# Mutating a minibinder against a Thauera thioesterase

The target is a thioesterase from Thauera.

Target sequence: MHALEVRLEYARDGAAKGLWRPPGGFLNGNGVVQGGFVGAVCDQIMAAAIASLAGARKFASINLQTTYHRPAMQEEYEVLAQVVRAGKRIAYLTAEVRRNDDVFVSCQSSVILQGGMAEPRDAD

Starting minibinder: SQRAVLPIDDENPEDPDEVRAEIEALRARGAEVVLEAPVEALARAPGNLAFMLRFLLDTARRNSPPGSRIRIRLRIEEEDGRPYVVIDATSSS

Co-folded model of the target and the binder:
């Protein structure tokens, strides 16, 4: 299943970076990437970021909020995600889709942490 | 290459049989999986190991020419006296 085609460069200590070139099938008739796919890519890189924290066995998204600042075309983007705060039961994450110092999309998500809960810590 | 680093969590270890099953699933998908530590030691990572393994395989395939073999290496490294499970995904063609 290669629908999103995002590539993870690293995930460690609550941070993750992906590289993404949207497939042509994700474009609308004007060559703009459909926003739902952008949100899904951000969600995946955020999942890699949270998965790289100690003590988190399972997690599930509560929400995903996406802001589209610029239309994304069929180019290569960096997707940068970070756990901003992780408590016992809930973590807060952000992600950005970027190219050449421009932010195209920003996302925020809260996730529920299940099972072996990590000690709370600051991601910043 | 691509890398994920997972801290050891001895308070909430994985079931080693679940880790073995995931490794075999990756092999069934054509990955060469190299274990440089016993499965029992690798199972001390958080329960998101399966997600990371699948993510790394998928991304390595996207970054490689068709027909490339993907190698996933799992090992334990120490950093400042703390152990981590380190997963590398590389391609060879």
């Amino acid at each position: 299943m290669h629908a999103l085609e995002v590539r993870l460069e690293y995930a460690r200590d609550g941070a993750a970076k992906g590289l993404w070139r949207p497939p042509g099938g994700f474009l609308n008739g004007n060559g703009v990437v459909q926003g739902g796919f952008v949100g899904a890519v951000c969600d995946q890189i955020m999942a890699a970021a949270i998965a790289s924290l100690a003590g988190a066995r399972k997690f599930a998204s509560i929400n995903l909020q996406t802001t589209y600042h610029r239309p994304a075309m069929q180019e290569e983007y960096e997707v940068l995600a970070q756990v901003v705060r992780a408590g016992k039961r809930i973590a807060y994450l952000t992600a950005e889709v970027r190219r050449n110092d421009d932010v195209f999309v920003s996302c925020q998500s809260s996730v529920i942490l299940q099972g072996g809960m990590a000690e709370p810590r600051d991601a910043d | 290459s691509q890398r994920a680093v997972l801290p050891i969590d001895d308070e909430n270890p994985e079931d080693p049989d679940e880790v073995r099953a995931e490794i075999e699933a990756l092999r069934a998908r054509g990955a060469e999986v190299v274990l440089e530590a016993p499965v029992e030691a690798l199972a001390r990572a958080p329960g998101n190991l399966a997600f990371m393994l699948r993510f790394l395989l998928d991304t390595a395939r996207r970054n490689s020419p068709p027909g490339s073999r993907i190698r996933i290496r799992l090992r334990i490294e120490e950093e400042d006296g703390r152990p981590y499970v380190v997963i590398d995904a590389t391609s060879s063609s």

Every structure and outcome described here comes from a model's prediction, and none from an experiment.

## D9Y and F55I

With D9Y and F55I, predicted binding comes out weaker than for the baseline, the best design so far, which here is the starting sequence. The binder's loop residue Asp9 hydrogen-bonds to the backbone of target Gly55, while Phe55, in the binder's third helix, rests against target Leu8, Gln44 and Ala48. The variant cannot be placed reliably on the target. Losing either the small polar group or the broad aromatic ring could be responsible.

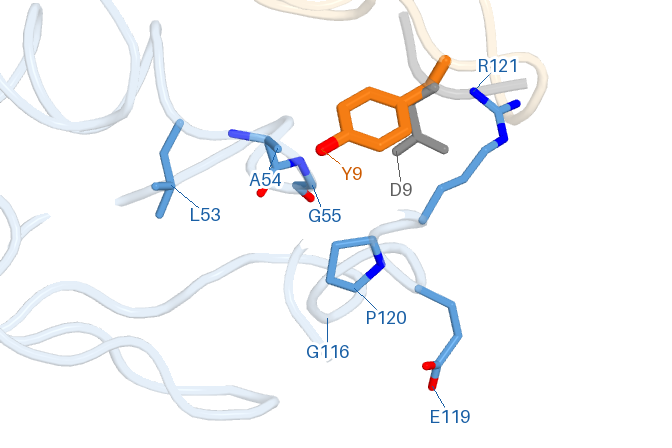
D9Y near target Ala54, Gly55 and Gly116, with the old side chain gray, the new one orange and the target's residues blue. In every panel, a dashed line is a polar contact in that particular model; the text follows the consensus of the predictions, so the two can differ.

## N12H and L56Q

Under the N12H and L56Q variant, interaction with the target is expected to be disfavoured. In the baseline, loop residue Asn12 only grazes target Met117, and Leu56 in the third helix only grazes target Leu8. The variant has no dependable pose, and such faint contacts do not explain the decline.

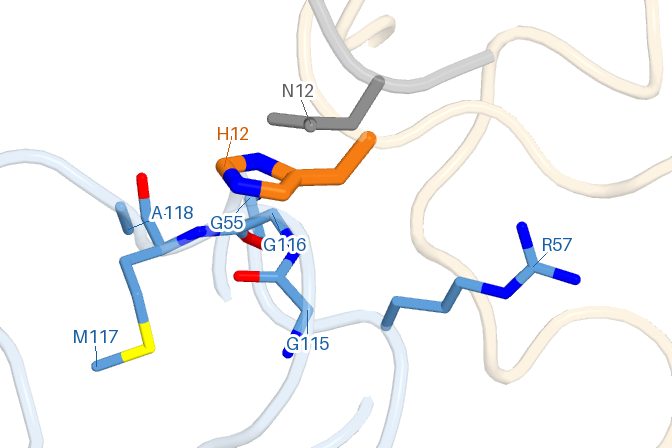
N12H near target Gly116, Met117 and Ala118, with the variant laid onto the baseline pose.

## V5I and F51T

Consider V5I with F51T. Relative to the baseline, predicted affinity is lowered. Val5, in the binder's first strand, pairs backbone to backbone with target Ala11 and leans on Arg12. Phe51, in the third helix, covers target Ala47 and Ala51. The variant's placement is uncertain. Isoleucine is a conservative replacement, whereas threonine gives up much nonpolar surface, so F51T is the likelier cause, though neither is tested alone.

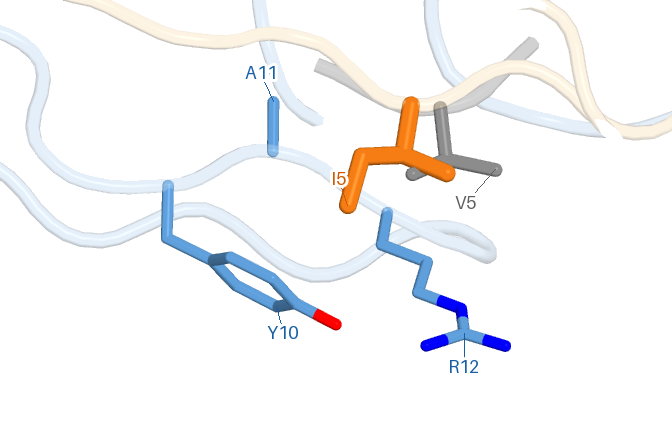
V5I beside target Tyr10, Ala11 and Arg12.

## F55S and L56M

F55S with L56M yields a binder predicted to grip the target less firmly than the baseline. These helix neighbours both lie near target Leu8, with Phe55 also reaching Gln44 and Ala48. No trustworthy pose emerges. A small, polar serine would probably leave that patch uncovered, but the methionine may contribute too.

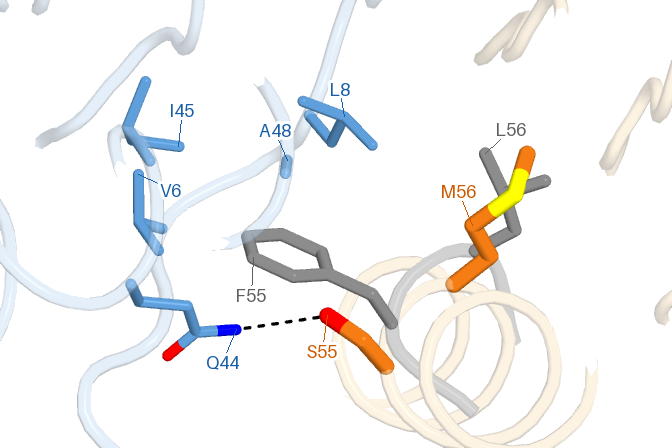
F55S and L56M facing target Leu8, Gln44 and Ala48.

## E18L

Taken alone, E18L is expected to bind about as tightly as the baseline. Position 18 lies in the binder's first helix, where neither glutamate nor leucine keeps a lasting contact with the target. Elsewhere, binder Tyr84 comes to rest on target Arg12, while binder Asn63 leaves target Arg7. The added hydrophobic surface seems to have nothing to cover, and the mutation is not kept.

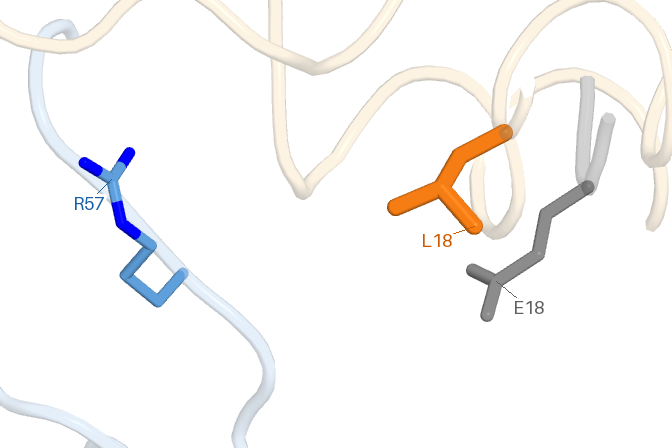
E18L shown with target Arg57.

## P7M

With P7M, modelled binding comes out weaker than for the baseline. Pro7, in the binder's first strand, sits against Ala54 in a target loop. The methionine variant has no reliable pose, so it is unclear whether its long, flexible side chain is at fault.

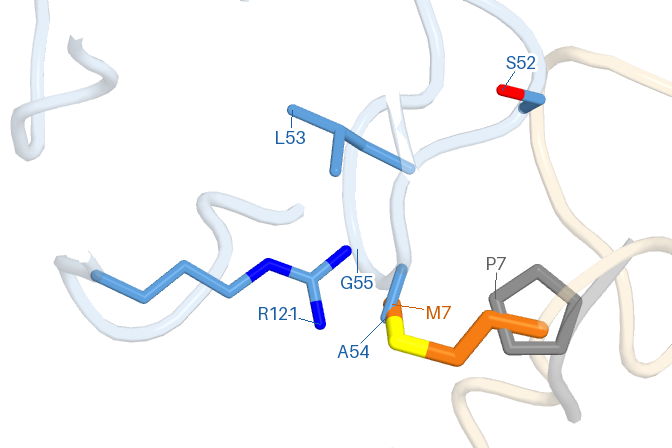
P7M near target Leu53, Ala54 and Gly55, with the variant laid onto the baseline pose.

## L6K

Under the L6K variant, interaction with the target is predicted to be disfavoured. Leu6, in the binder's first strand, nestles against Ser52 in a target helix. With lysine, the complex is poorly defined. One plausible reason is that a charge is costly to bury against this uncharged stretch of the target.

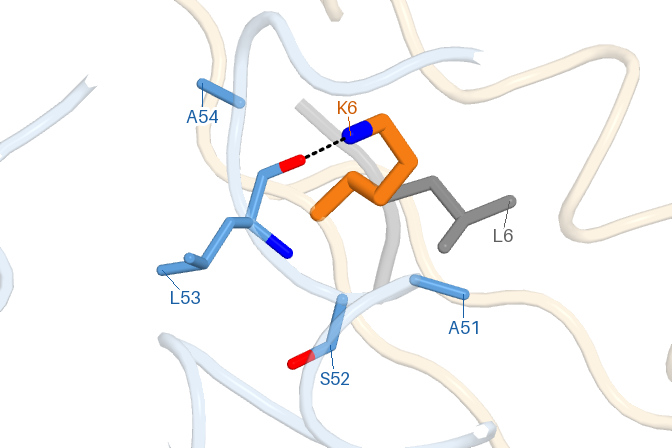
L6K beside target Ala51, Ser52, Leu53 and Ala54.

## R3Y and V5Q

Consider R3Y with V5Q. Relative to the baseline, computed affinity is neither clearly raised nor lowered. Tyr3 keeps the backbone hydrogen bonds that Arg3 makes with target Glu9 and Ala11, and adds packing on Tyr10. Gln5, like Val5, bonds to the backbone of Ala11 and touches Arg12.

Elsewhere, binder Pro7 loses target Ala54, and binder Asn48 shifts its hydrogen bond from the backbone of target Ala56 to that of Gly55. Strand pairing uses main-chain atoms, which probably explains why such different side chains are tolerated. The baseline stays unchanged.

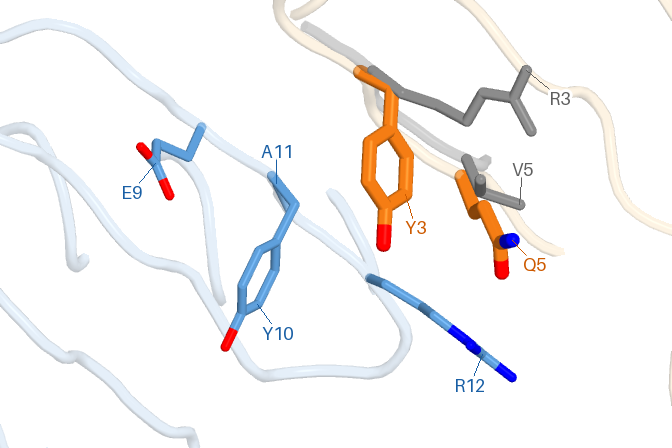
R3Y and V5Q along target Glu9, Tyr10, Ala11 and Arg12.

## L56E and E79K

L56E with E79K yields a binder expected to grip the target less firmly than the baseline. Glu79, in the binder's third strand, forms a salt bridge with target Arg12, and lysine would turn that attraction into repulsion. L56E meanwhile introduces a charge near target Leu8. Either could hurt, and the variant's pose is too uncertain to tell.

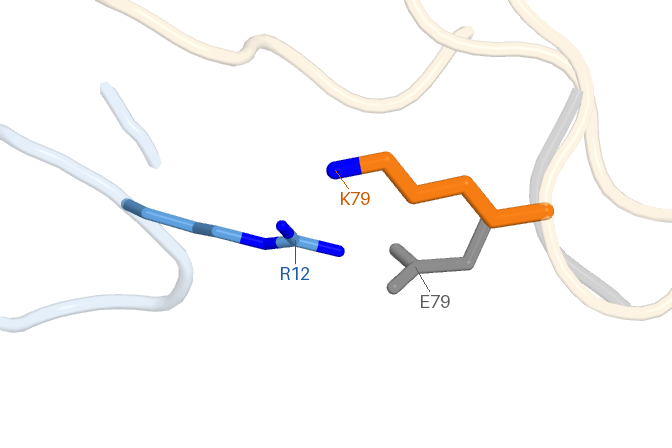
E79K near target Arg12, with the variant laid onto the baseline pose.

## N48K and F55V

Taken together, N48K and F55V are predicted to bind far less tightly than the baseline. Binder loop residue Asn48 fits against target Ala51, Arg57 and Phe59 and hydrogen-bonds to the backbone of Ala56. No convincing pose is found for the variant. Lysine would bring positive charge toward target Arg57, while valine would cover less of Leu8, Gln44 and Ala48 than Phe55 does. Disturbing both sites may account for the size of the drop.

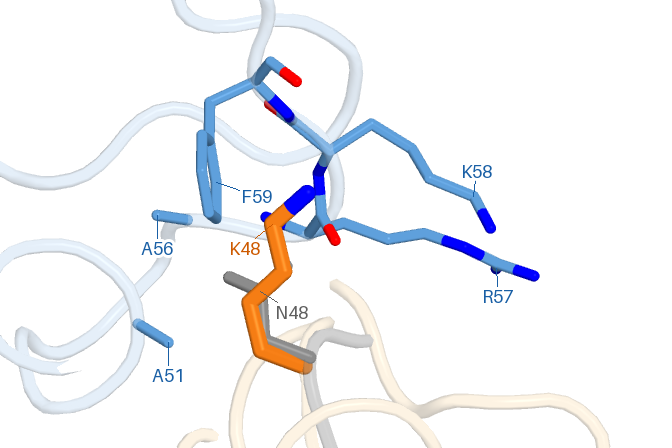
N48K near target Ala51, Ala56, Arg57 and Phe59, with the variant laid onto the baseline pose.

## Q2Y

With Q2Y, predicted binding comes out weaker than for the baseline. Gln2 lies early in the binder's first strand, against target Leu8. Tyrosine might seem a good partner for leucine, yet the variant cannot be positioned with confidence. The ring may be too bulky here, although the contacts do not settle this.

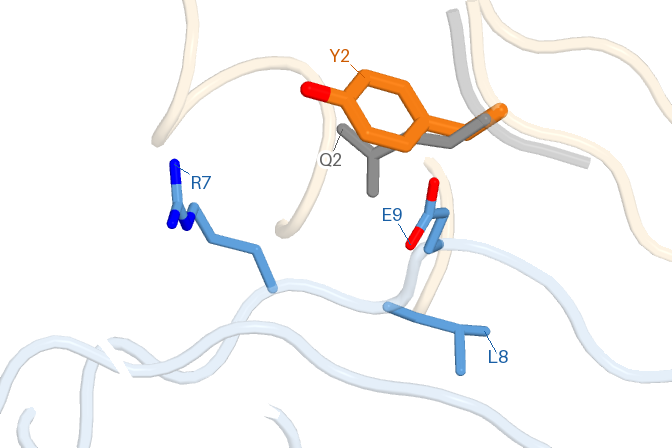
Q2Y beside target Arg7, Leu8 and Glu9.

## A4E

Under the A4E variant, interaction with the target is expected to be disfavoured. Ala4 only brushes target Ala11, but it sits between the binder residues that pair with the target's strand. The glutamate variant lacks a reliable pose, perhaps because a larger, charged group fits poorly where the strands meet.

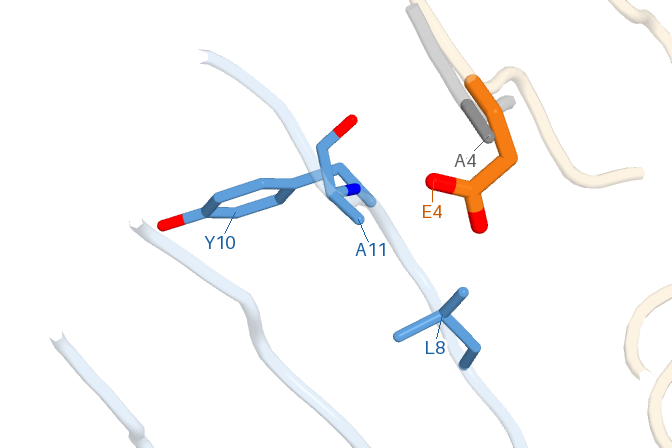
A4E near target Leu8, Tyr10 and Ala11, with the variant laid onto the baseline pose.

## R3W and E79Y

Consider R3W with E79Y. Relative to the baseline, modelled affinity is lowered. Binder Arg3 pairs with target Glu9 and Ala11, and binder Glu79 supplies the charged partner for target Arg12. The variant's placement is again doubtful. Position 3 accepts tyrosine in an earlier variant, so suspicion falls on the lost salt bridge, though tryptophan's extra bulk cannot be excluded.

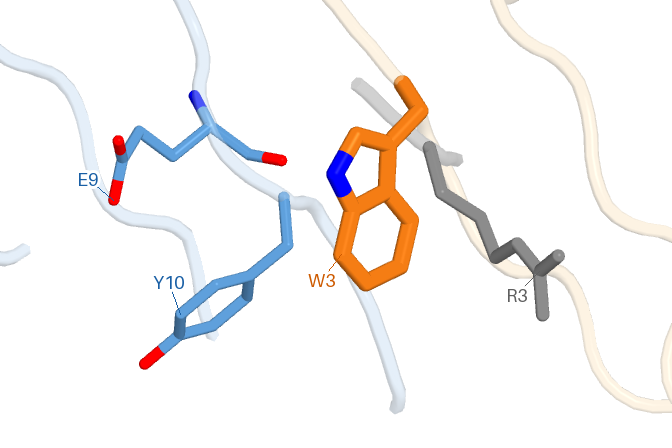
R3W beside target Glu9 and Tyr10.

## P7E

P7E yields a binder predicted to grip the target about as firmly as the baseline. Glu7 keeps proline's contact with target Ala54 but brings its negative charge close to target Asp13. Proline is thus apparently not essential, although the contacts do not explain why glutamate fares better than methionine. The baseline keeps Pro7.

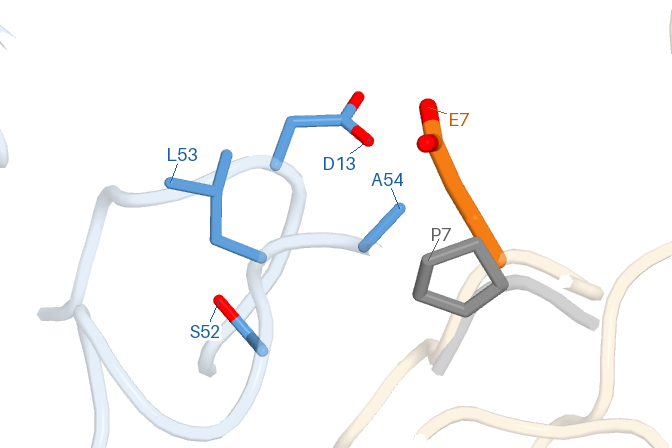
P7E near target Asp13 and Ala54.

## T59N

Taken alone, T59N is predicted to bind far more tightly than the baseline. Thr59, in the binder's third helix, scarcely reaches target Val6. Asn59 hydrogen-bonds to the backbone of target Val6 and Leu8 and rests against Arg7.

Asparagine extends further than threonine, and its amide can both donate and accept hydrogen bonds. That likely suits the exposed backbone where the target's loop becomes a strand. This variant becomes the baseline.

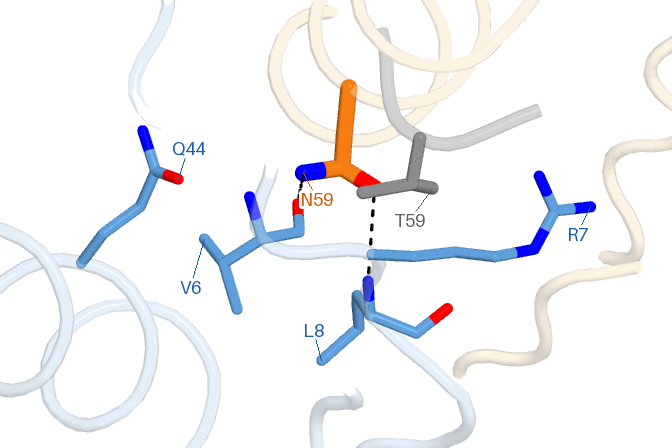
T59N beside target Val6, Arg7 and Leu8.

## E11D and R62E

With E11D and R62E, computed binding comes out stronger than for the T59N baseline. Binder loop position 11 makes no persistent target contact as either glutamate or aspartate. In the third helix, Glu62 lies against target Ala3, just as Arg62 does. Elsewhere, binder Pro46 gains a contact with target Ala54.

These small changes do not clearly explain the gain, and neither mutation can be credited alone. Both join T59N in the baseline.

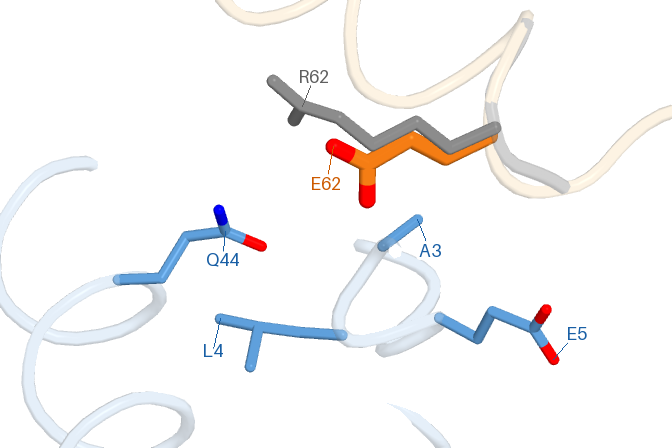
R62E near target Ala3, Leu4 and Glu5.

## N63F

Under the N63F variant, interaction with the target is predicted to be disfavoured relative to the new baseline. Asn63, in the binder's third helix, touches target Glu5 and Arg7 and hydrogen-bonds to the backbone of Val6. Phe63 packs against these same residues but cannot make that bond. Although binder Glu62 gains a hydrogen bond to the backbone of target Glu5, the ring seems a poor exchange for an amide here. Asn63 stays.

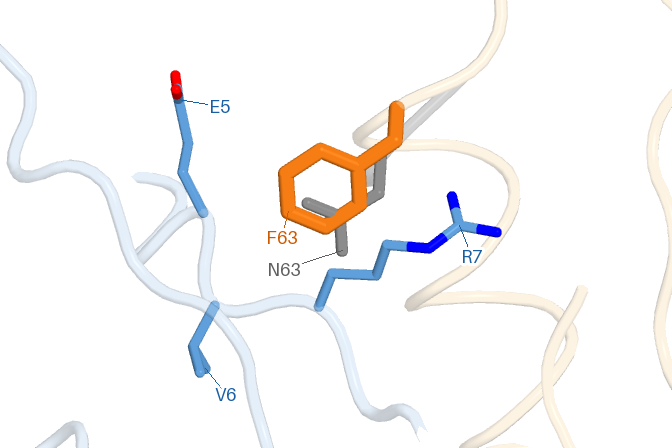
N63F against target Glu5, Val6 and Arg7.

## The resulting design

The best design carries E11D, T59N and R62E. Its predicted binding is far stronger than that of the starting sequence, and its interface is modelled with confidence.

Final sequence: SQRAVLPIDDDNPEDPDEVRAEIEALRARGAEVVLEAPVEALARAPGNLAFMLRFLLDNARENSPPGSRIRIRLRIEEEDGRPYVVIDATSSS

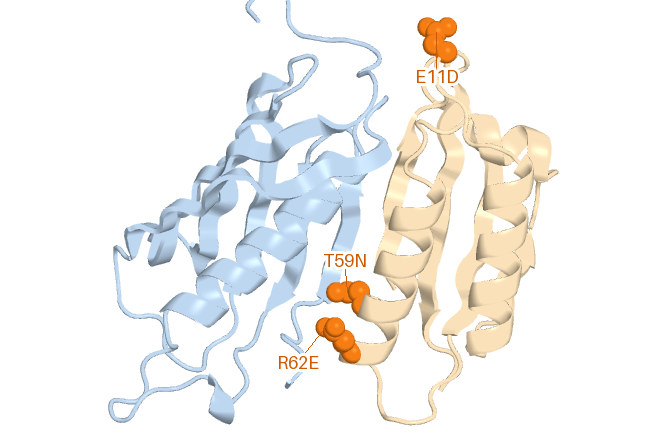
The whole final complex, with the target pale blue, the binder pale orange and the side chains that differ from the start as orange spheres.

## What this target wants from a binder

The predictions favour a binder that satisfies the target's exposed backbone. Binder Asn59 bonds to target Val6 and Leu8, Asn63 to Val6, and Gln2 to Leu8. Amide side chains suit these positions, with T59N giving the clearest gain, while the aromatic replacements tried at 2 and 63 lower predicted affinity.

Binder positions 3 and 5 pair with target Glu9 and Ala11 through the main chain and allow some variety in side chain. Between them, the small Ala4 is preferred to glutamate. Pro7 rests on target Ala54, where glutamate is tolerated but methionine is not.

The target's alanine-rich helix appears to want nonpolar cover from binder Leu6, Phe51, Met52 and Phe55, with Asn48 bonding to the backbone of target Ala51. The models also favour keeping binder Glu79 opposite target Arg12, and keeping Asp11 and Glu62 as a pair.

The predictions argue against lysine at binder position 6. They also caution against shrinking the phenylalanines, making Leu56 polar, putting lysine at 48 or removing the acid at 79, although each of those lessons rests on variants with paired mutations.